The target is a bacterial ABM domain-containing protein, with this sequence: MSASIDSYYAVIFSNRLKASAYDDGYEATAARMVELAQQQPGFLGVESARDQSMGITISYWKDEASIKAWRNEAEHTVAREMGRTKFYQNYHLRVARVEREYEFEAE

Its site combines strands, helices and loops. The binder is an antibody Fv that starts as: VH: QVQLQQSRAELARPGASVKMSCKASGYGSTGYFLQWVKQRPGQALEWIGYIFMLIDSAKNNQKFKDKATLTADKSSSTAYMQLSSLTSDDSAVYYCARRSLLKYYWGQGTTLTVSS VL: DIVLTQSPAILSVTPGDSVSLSCRASQSISNYLHWYQQRSHESPRLLITYATTLQSGIPSRFSGNGSGTDFTLNINSVETEDFGMYFCQQNSNLPLTFGGGTKLEIK

This is the structural model for those sequences.
Amino acid sequence: MSASIDSYYAVIFSNRLKASAYDDGYEATAARMVELAQQQPGFLGVESARDQSMGITISYWKDEASIKAWRNEAEHTVAREMGRTKFYQNYHLRVARVEREYEFEAE
Amino acid sequence: QVQLQQSRAELARPGASVKMSCKASGYGSTGYFLQWVKQRPGQALEWIGYIFMLIDSAKNNQKFKDKATLTADKSSSTAYMQLSSLTSDDSAVYYCARRSLLKYYWGQGTTLTVSS
Amino acid sequence: DIVLTQSPAILSVTPGDSVSLSCRASQSISNYLHWYQQRSHESPRLLITYATTLQSGIPSRFSGNGSGTDFTLNINSVETEDFGMYFCQQNSNLPLTFGGGTKLEIK
Repeated sequence: MSASIDSYYAVIFSNRLKASAYDDGYEATAARMVELAQQQPGFLGVESARDQSMGITISYWKDEASIKAWRNEAEHTVAREMGRTKFYQNYHLRVARVEREYEFEAE
Repeated sequence: QVQLQQSRAELARPGASVKMSCKASGYGSTGYFLQWVKQRPGQALEWIGYIFMLIDSAKNNQKFKDKATLTADKSSSTAYMQLSSLTSDDSAVYYCARRSLLKYYWGQGTTLTVSS
Repeated sequence: DIVLTQSPAILSVTPGDSVSLSCRASQSISNYLHWYQQRSHESPRLLITYATTLQSGIPSRFSGNGSGTDFTLNINSVETEDFGMYFCQQNSNLPLTFGGGTKLEIK
């Protein structure tokens, strides 16, 4: 194993947007959600990618307690500002524990 | 090996401003924090603030709110700290440090000397 | 602001001794406590994250324990390269804060 790490968690959020999402403020809302996440003590990082109709956002967390705290904060914020059905056609959220990682960088 | 390369030592006069840089190499796609820390000779470390490079979001220690301005250029993976209205109390070594996932890396430090 | 109080301020030992360095937080910081070593004229070097997680490349003679408000860095059988300053840092609340340090010096 080229690298040994302590365990940490990945929250994998896959989604498809409604056609109206960007007109309805999706970009600003997504940015605010990342801003709230990065303020949580156990937040370790985030990455995301999106093509024409599908997006994946992966956030990384030190422990399950920090994920729970983040979900509580996110649900409160989202409920107050807008409903989840405003932006998403569908979504799927998975929580996984990261046990190994490997990296490569080309010259 | 991940590297943080900080800009060269600075010599400045009271009242001037300086802008230091910290360039990260070897980072992946994951967003990371780049923090700034001050250390005067023989003194403890003081946290100035950090910037989350992915969304250019900065948080400053209230103590440094009017002293330090943190910015970033994501395309070059470079963070900047501008120190304004310099006084002799600003003479110190300034470190940048990267936090991403469970990894932490420190730059070599930039020495600022403010002399009359 | 969370105050981290390190003790003792100076610890004089002979190589081969085992030592414990204390860091006490003014309020609970869970396990969000990191330990650094700083040798003269060098950048800080991260030893331990999250109270107990030994960093890659750090000798196994270093260990950390504690949670809440009381934390300890242990060095089993001090070696000559271990002399220098040791700082704790909390990552629970903004502003992030450091302890005043413990100087480990040769007797």

Target residues carry no prefix, while H: and L: mark the binder's heavy and light chains, each numbered sequentially. The site's strands supply Y8, L44 through E47, and Y60. Helices add V34, E35, Q38 and S66, and loop residues include D6, P41 through F43, K62, E101 and E103. All structures and outcomes here are predictions, with no experiment behind them. Each round edits the working design, the best one so far.

Round 1 makes S to H at position H:29, Y to F at L:32 and T to A at L:53. The variant underperforms in silico. Originally H:S29 hydrogen-bonds to E47, L:T53 hydrogen-bonds to D6, and L:Y32 rests on P41 and G42. Each edit removes a hydroxyl, so lost polar contacts may matter, but the variant cannot be placed reliably.

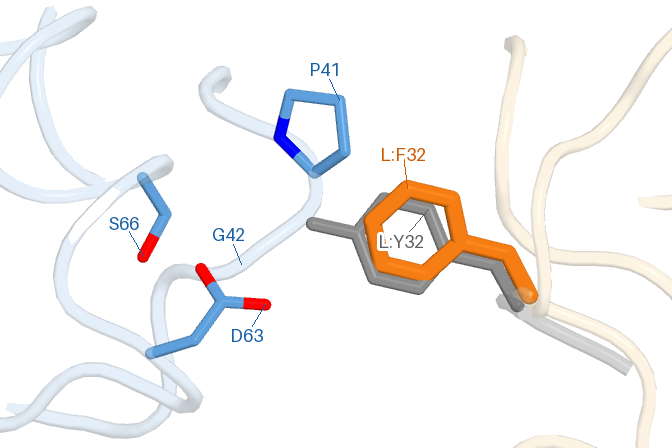
Y to F at L:32 is overlaid on the earlier pose, with the old side chain gray, the new one orange, and target residues P41, G42, D63 and S66 blue. Only one of the repeated predictions is pictured each time, with dashes for its possible hydrogen bonds; the description keeps to bonds found in a majority of the models.

Round 2 tries S to K at position H:29, T to H at H:30 and Y to Q at L:32. The modelled interaction gets much weaker. Both CDR-H1 residues hydrogen-bond to E47 beforehand, and H:T30 also touches Y60. No dependable pose emerges, though longer side chains could fit poorly here.

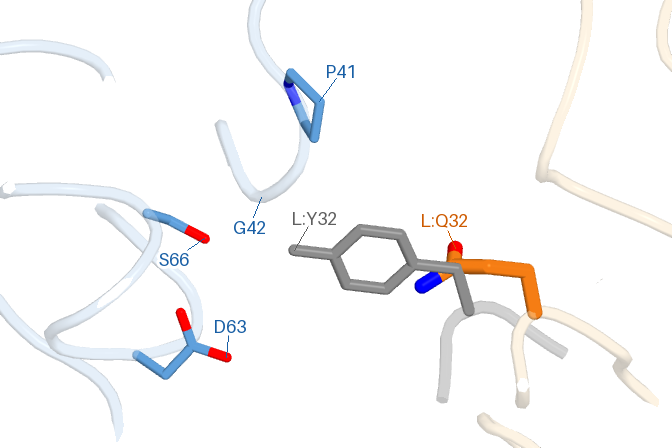
Y to Q at L:32 appears with P41, G42, D63 and S66.

Round 3 combines S to L at position H:29, Y to F at H:50 and Y to I at L:32, and scores far below the working design. Leucine cannot reproduce serine's bond to E47, and isoleucine lacks a flat ring to lay on P41. H:Y50 only grazes Q38. The new contacts are uncertain.

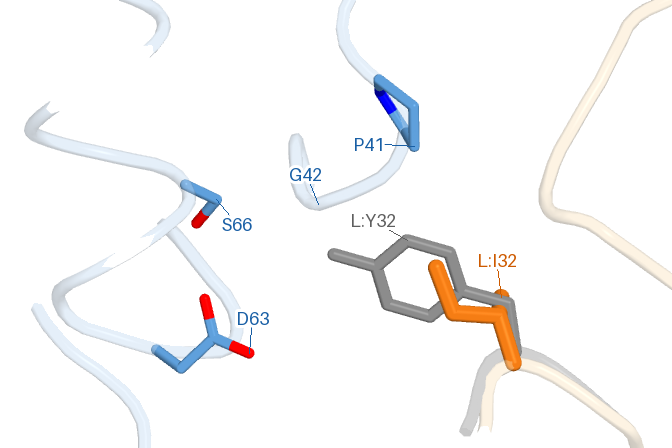
Y to I at L:32 is overlaid near P41 and G42.

Round 4 brings F to Y at position H:33, L to F at H:102 and K to R at H:103. It underperforms heavily in silico. In the working design, H:F33 lies against Q38 and F43, H:L102 meets D6, Y8 and L44, and H:K103 pairs with E101 and E103. Each replacement is larger, but without a trustworthy pose none can be singled out.

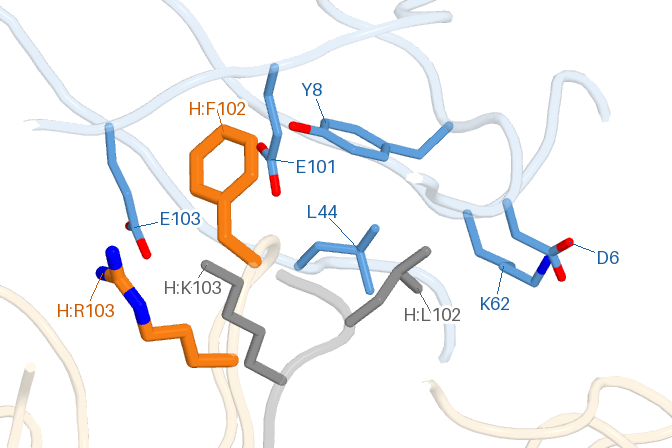
L to F at H:102 and K to R at H:103 are overlaid near Y8, L44, E101 and E103.

Round 5 makes S to W at position H:100, in CDR-H3. The modelled interaction gets stronger. Serine only brushes L44, whereas tryptophan spreads over G45, V46, E47 and Y60. Its broad ring probably covers strand surface that serine leaves open, helped by the absence of a side chain on G45. This edit is carried forward.

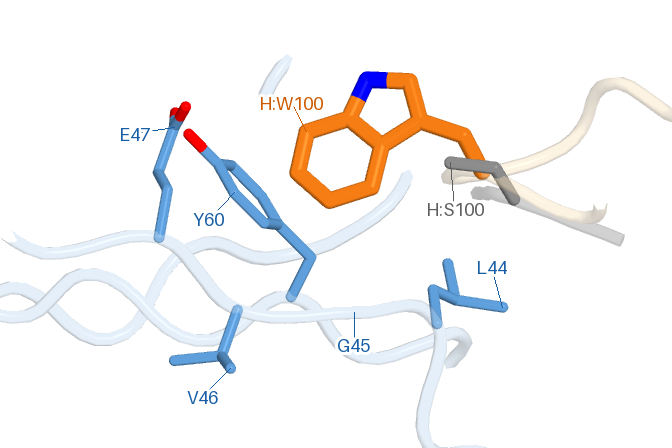
S to W at H:100 appears with L44, G45, V46, E47 and Y60.

Round 6 tries F to Y at position H:33, F to K at H:52 and K to L at H:59. The result scores far below the working design. H:F52, in CDR-H2, normally nestles among V34, Q38, F43 and V46, while H:K59 makes little contact. A charge in that largely nonpolar patch is plausibly costly, although the new arrangement is unresolved.

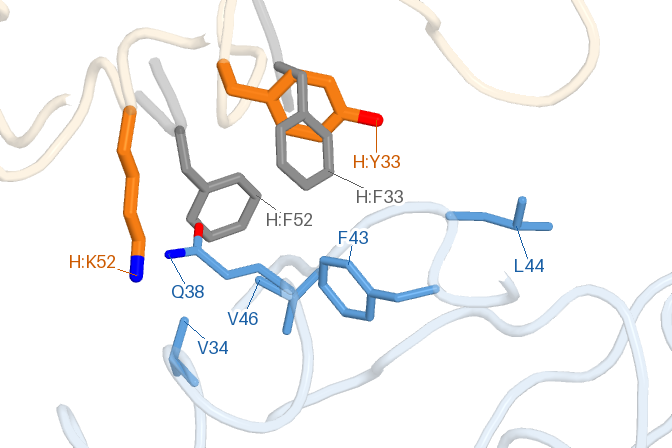
F to K at H:52 and F to Y at H:33 are overlaid near V34, Q38 and F43.

Round 7 makes Y to T at position L:50, T to V at L:53 and S to T at L:92. The modelled interaction gets weaker. In CDR-L2, L:T50 keeps K62 and gains a hydrogen bond to D6, but loses tyrosine's packing against L44. L:V53 still touches D6 but has no hydroxyl to bond with it, and L:T92 loses a faint P41 contact. The losses seem to outweigh the new bond.

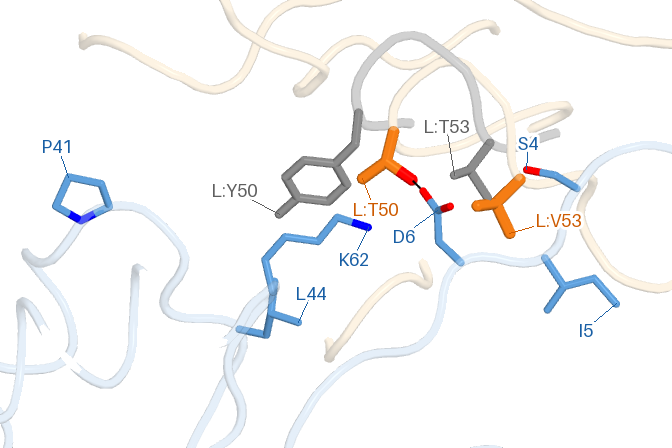
T to V at L:53 and Y to T at L:50 appear with D6, L44 and K62.

Round 8 combines F to L at position H:33, F to H at H:52 and W to S at H:100. In silico, it underperforms by a wide margin. The edits undo the tryptophan gain and replace both phenyl rings facing Q38 and F43. Reduced nonpolar packing is a likely cause, though no firm pose confirms it.

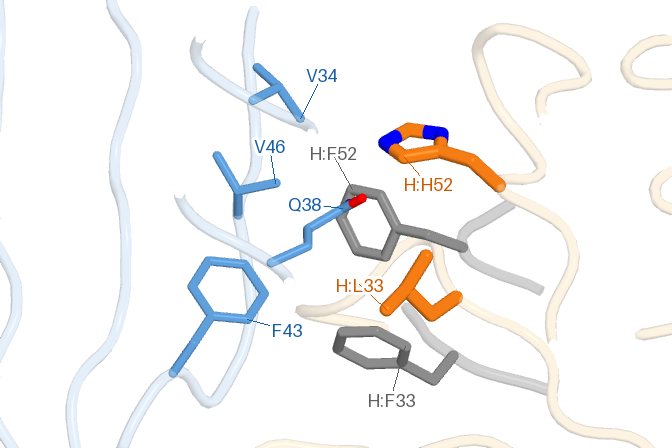
F to H at H:52 and F to L at H:33 appear with V34, Q38, F43 and V46.

Round 9 brings L to V at position H:54, S to K at H:57 and L to Y at H:101, and scores far below the working design. The two CDR-H2 positions are peripheral, but H:L101 sits against Y8 and Y60 while its backbone bonds to that of L44. Tyrosine might crowd this pairing, although the variant's placement is unclear.

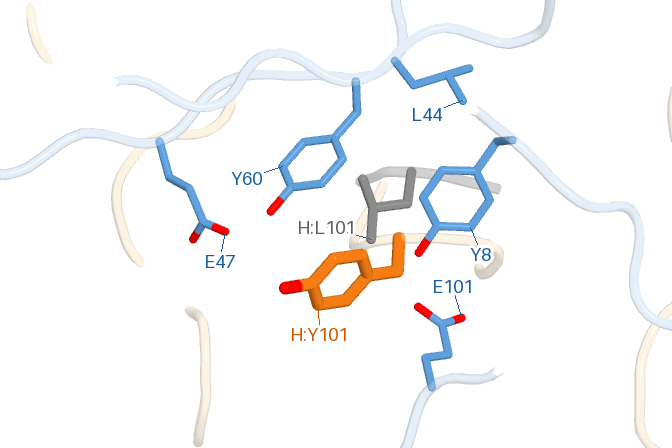
L to Y at H:101 is overlaid near Y8, L44 and Y60.

Round 10 tries F to L at position H:52 and L to F at both H:54 and H:102. The modelled interaction gets far weaker. The old H:F52 covers the V34 patch and H:L102 fits against Y8 and L44, but their replacements cannot be located with confidence. All three positions stay hydrophobic, which suggests that shape matters too.

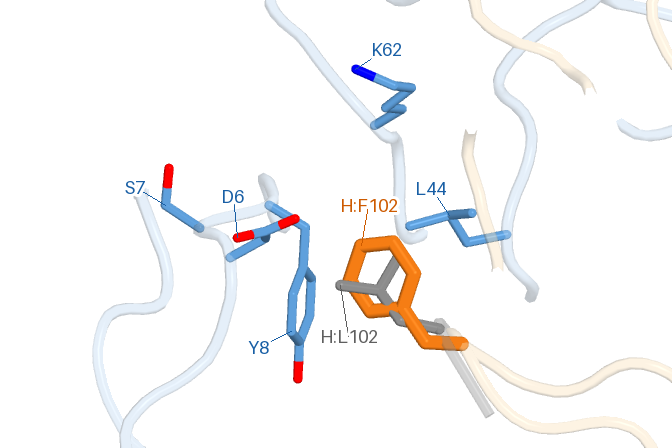
L to F at H:102 appears with D6, Y8, L44 and K62.

Round 11 makes F to Y at position H:33, W to N at H:100 and L to G at H:101. This variant underperforms sharply in silico. It gives up both CDR-H3 side chains that press on Y60, and it finds no convincing pose. Lost packing and a more flexible backbone are reasonable explanations.

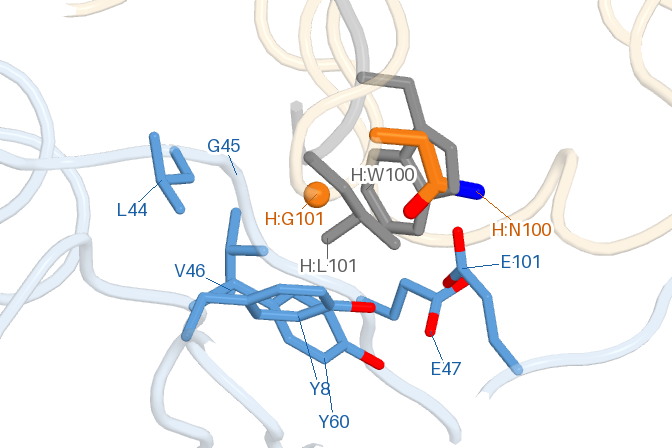
W to N at H:100 and L to G at H:101 appear with Y8, L44, V46 and Y60.

Round 12 combines Y to L at position H:50, L to F at H:54 and Y to K at L:32. It scores far below the working design. H:F54 gains packing against V34 and V46, and hydrogen bonds to S48 and E103 appear elsewhere. However, L:K32 keeps neither tyrosine's packing on P41 and G42 nor its bonds to D63 and S66. Contacts with Q38 fade at H:50 and H:33, and H:Q1 loses its bond to E105. These losses apparently dominate.

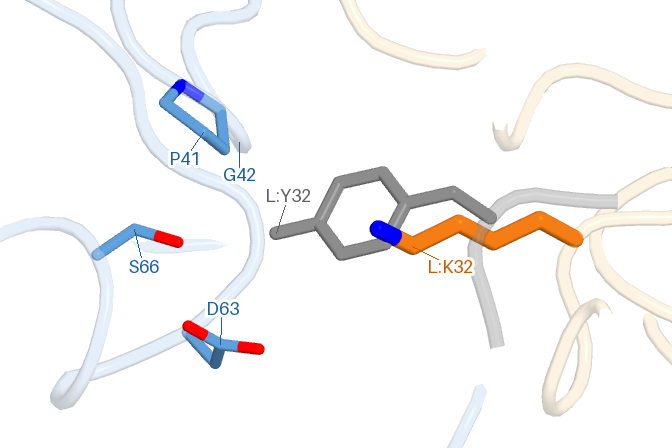
Y to K at L:32 appears with P41, G42, D63 and S66.

Round 13 tries T to S at position L:53. The modelled interaction is essentially unchanged. Serine keeps both the hydrogen bond and the packing with D6, so threonine's methyl group seems dispensable. The working design retains threonine.

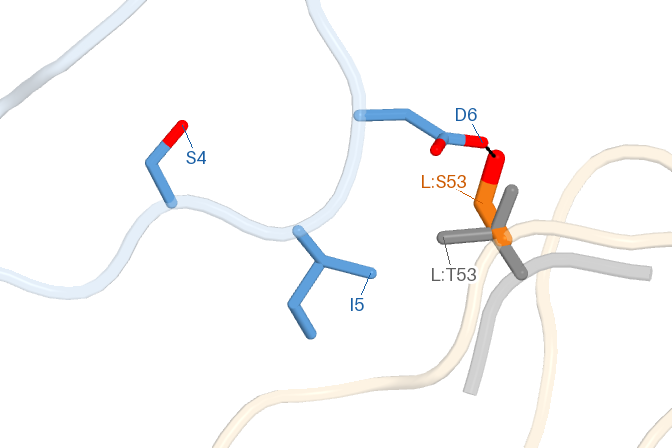
T to S at L:53 appears with S4, I5 and D6.

Round 14 brings L to M at position H:34, K to R at H:103 and T to S at L:53. It outperforms the working design in silico. Lysine at this stage bridges only to E103, whereas arginine engages E101 as well, plausibly through its broader charged group. Neither residue at H:34 holds a target contact, and L:S53 preserves the D6 bond. Arginine's contribution is not isolated, and all three edits are kept.

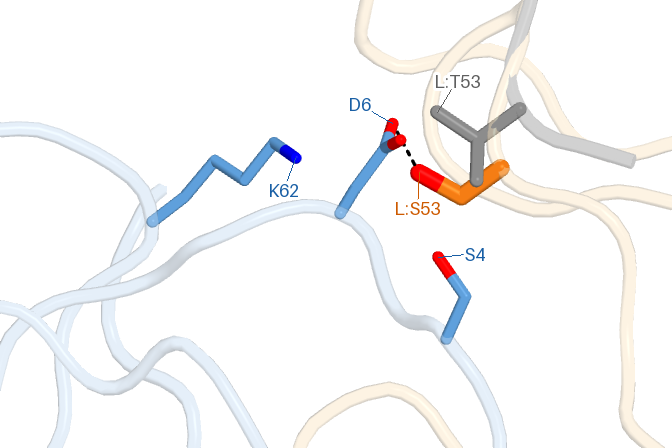
T to S at L:53 appears with S4, D6 and K62.

Round 15 makes Y to T at position H:104, N to T at L:91 and S to L at L:92. The variant scores above the working design. In CDR-L3, L:L92 settles against P41, which serine only skims, and nonpolar leucine should suit that ring. H:T104 and L:T91 make no lasting target contact. K62 gains a hydrogen bond from L:N31 and packing from L:Y32, which loses its S66 bond. The credit cannot be divided, and all three edits go forward.

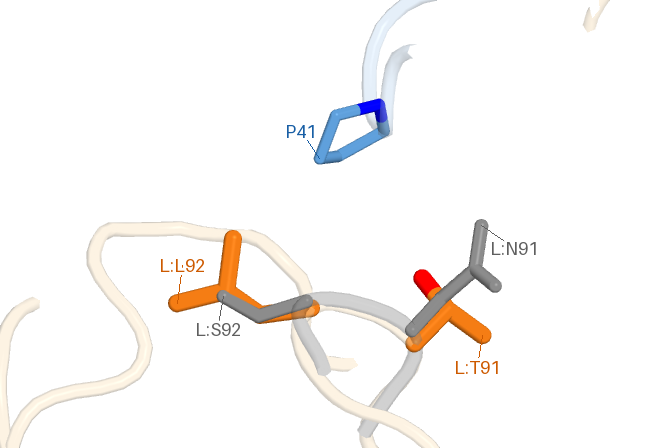
S to L at L:92 and N to T at L:91 appear with P41.

Round 16 tries G to T at position H:31, L to P at H:102 and R to G at H:103. The modelled interaction gets much weaker. Glycine cannot form arginine's salt bridges, proline may distort the loop over Y8 and L44, and threonine may disturb the backbone bond between H:G31 and V46. No reliable pose separates these possibilities.

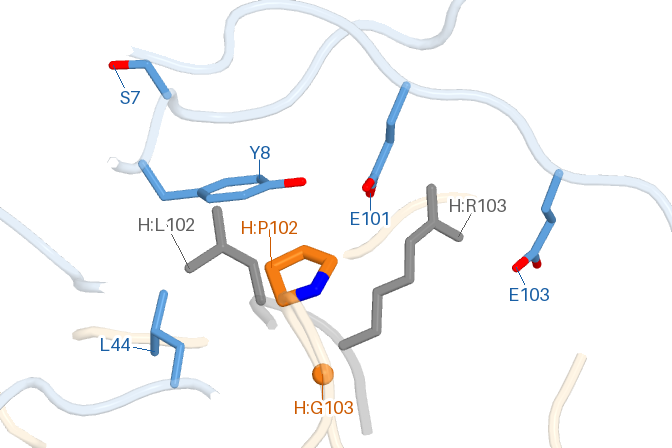
L to P at H:102 and R to G at H:103 appear with Y8, L44, E101 and E103.

The best design overall carries the edits of rounds 5, 14 and 15. It scores far above the start, and its interface is predicted with moderate confidence: VH: QVQLQQSRAELARPGASVKMSCKASGYGSTGYFMQWVKQRPGQALEWIGYIFMLIDSAKNNQKFKDKATLTADKSSSTAYMQLSSLTSDDSAVYYCARRWLLRTYWGQGTTLTVSS VL: DIVLTQSPAILSVTPGDSVSLSCRASQSISNYLHWYQQRSHESPRLLITYATSLQSGIPSRFSGNGSGTDFTLNINSVETEDFGMYFCQQTLNLPLTFGGGTKLEIK

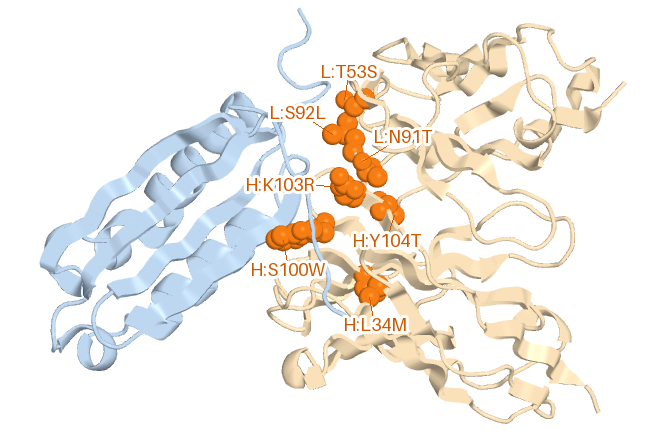
The final complex shows the target in pale blue and the binder in pale orange, with side chains changed from the start as orange spheres.

For this target, the predictions favor a hydrophobic CDR-H3 over the strands: tryptophan at H:100 across G45 to E47 and Y60, the only gain isolated by a single edit, and leucines at H:101 and H:102 beside Y8. Backbone bonds join H:L101 to L44 and H:G31 to V46, while phenylalanines at H:33 and H:52 cover Q38 and F43. Around this core, they favor arginine at H:103 for E101 and E103, serine or threonine at L:53 for D6, tyrosines at L:32 and L:50 against K62, and leucine at L:92 on P41.

The predictions disfavor combinations that replace L:Y32, reshape or strip the core side chains, put charge at H:52, or remove the hydroxyl at L:53. These warnings come from grouped edits, so the cost of each substitution alone remains an inference.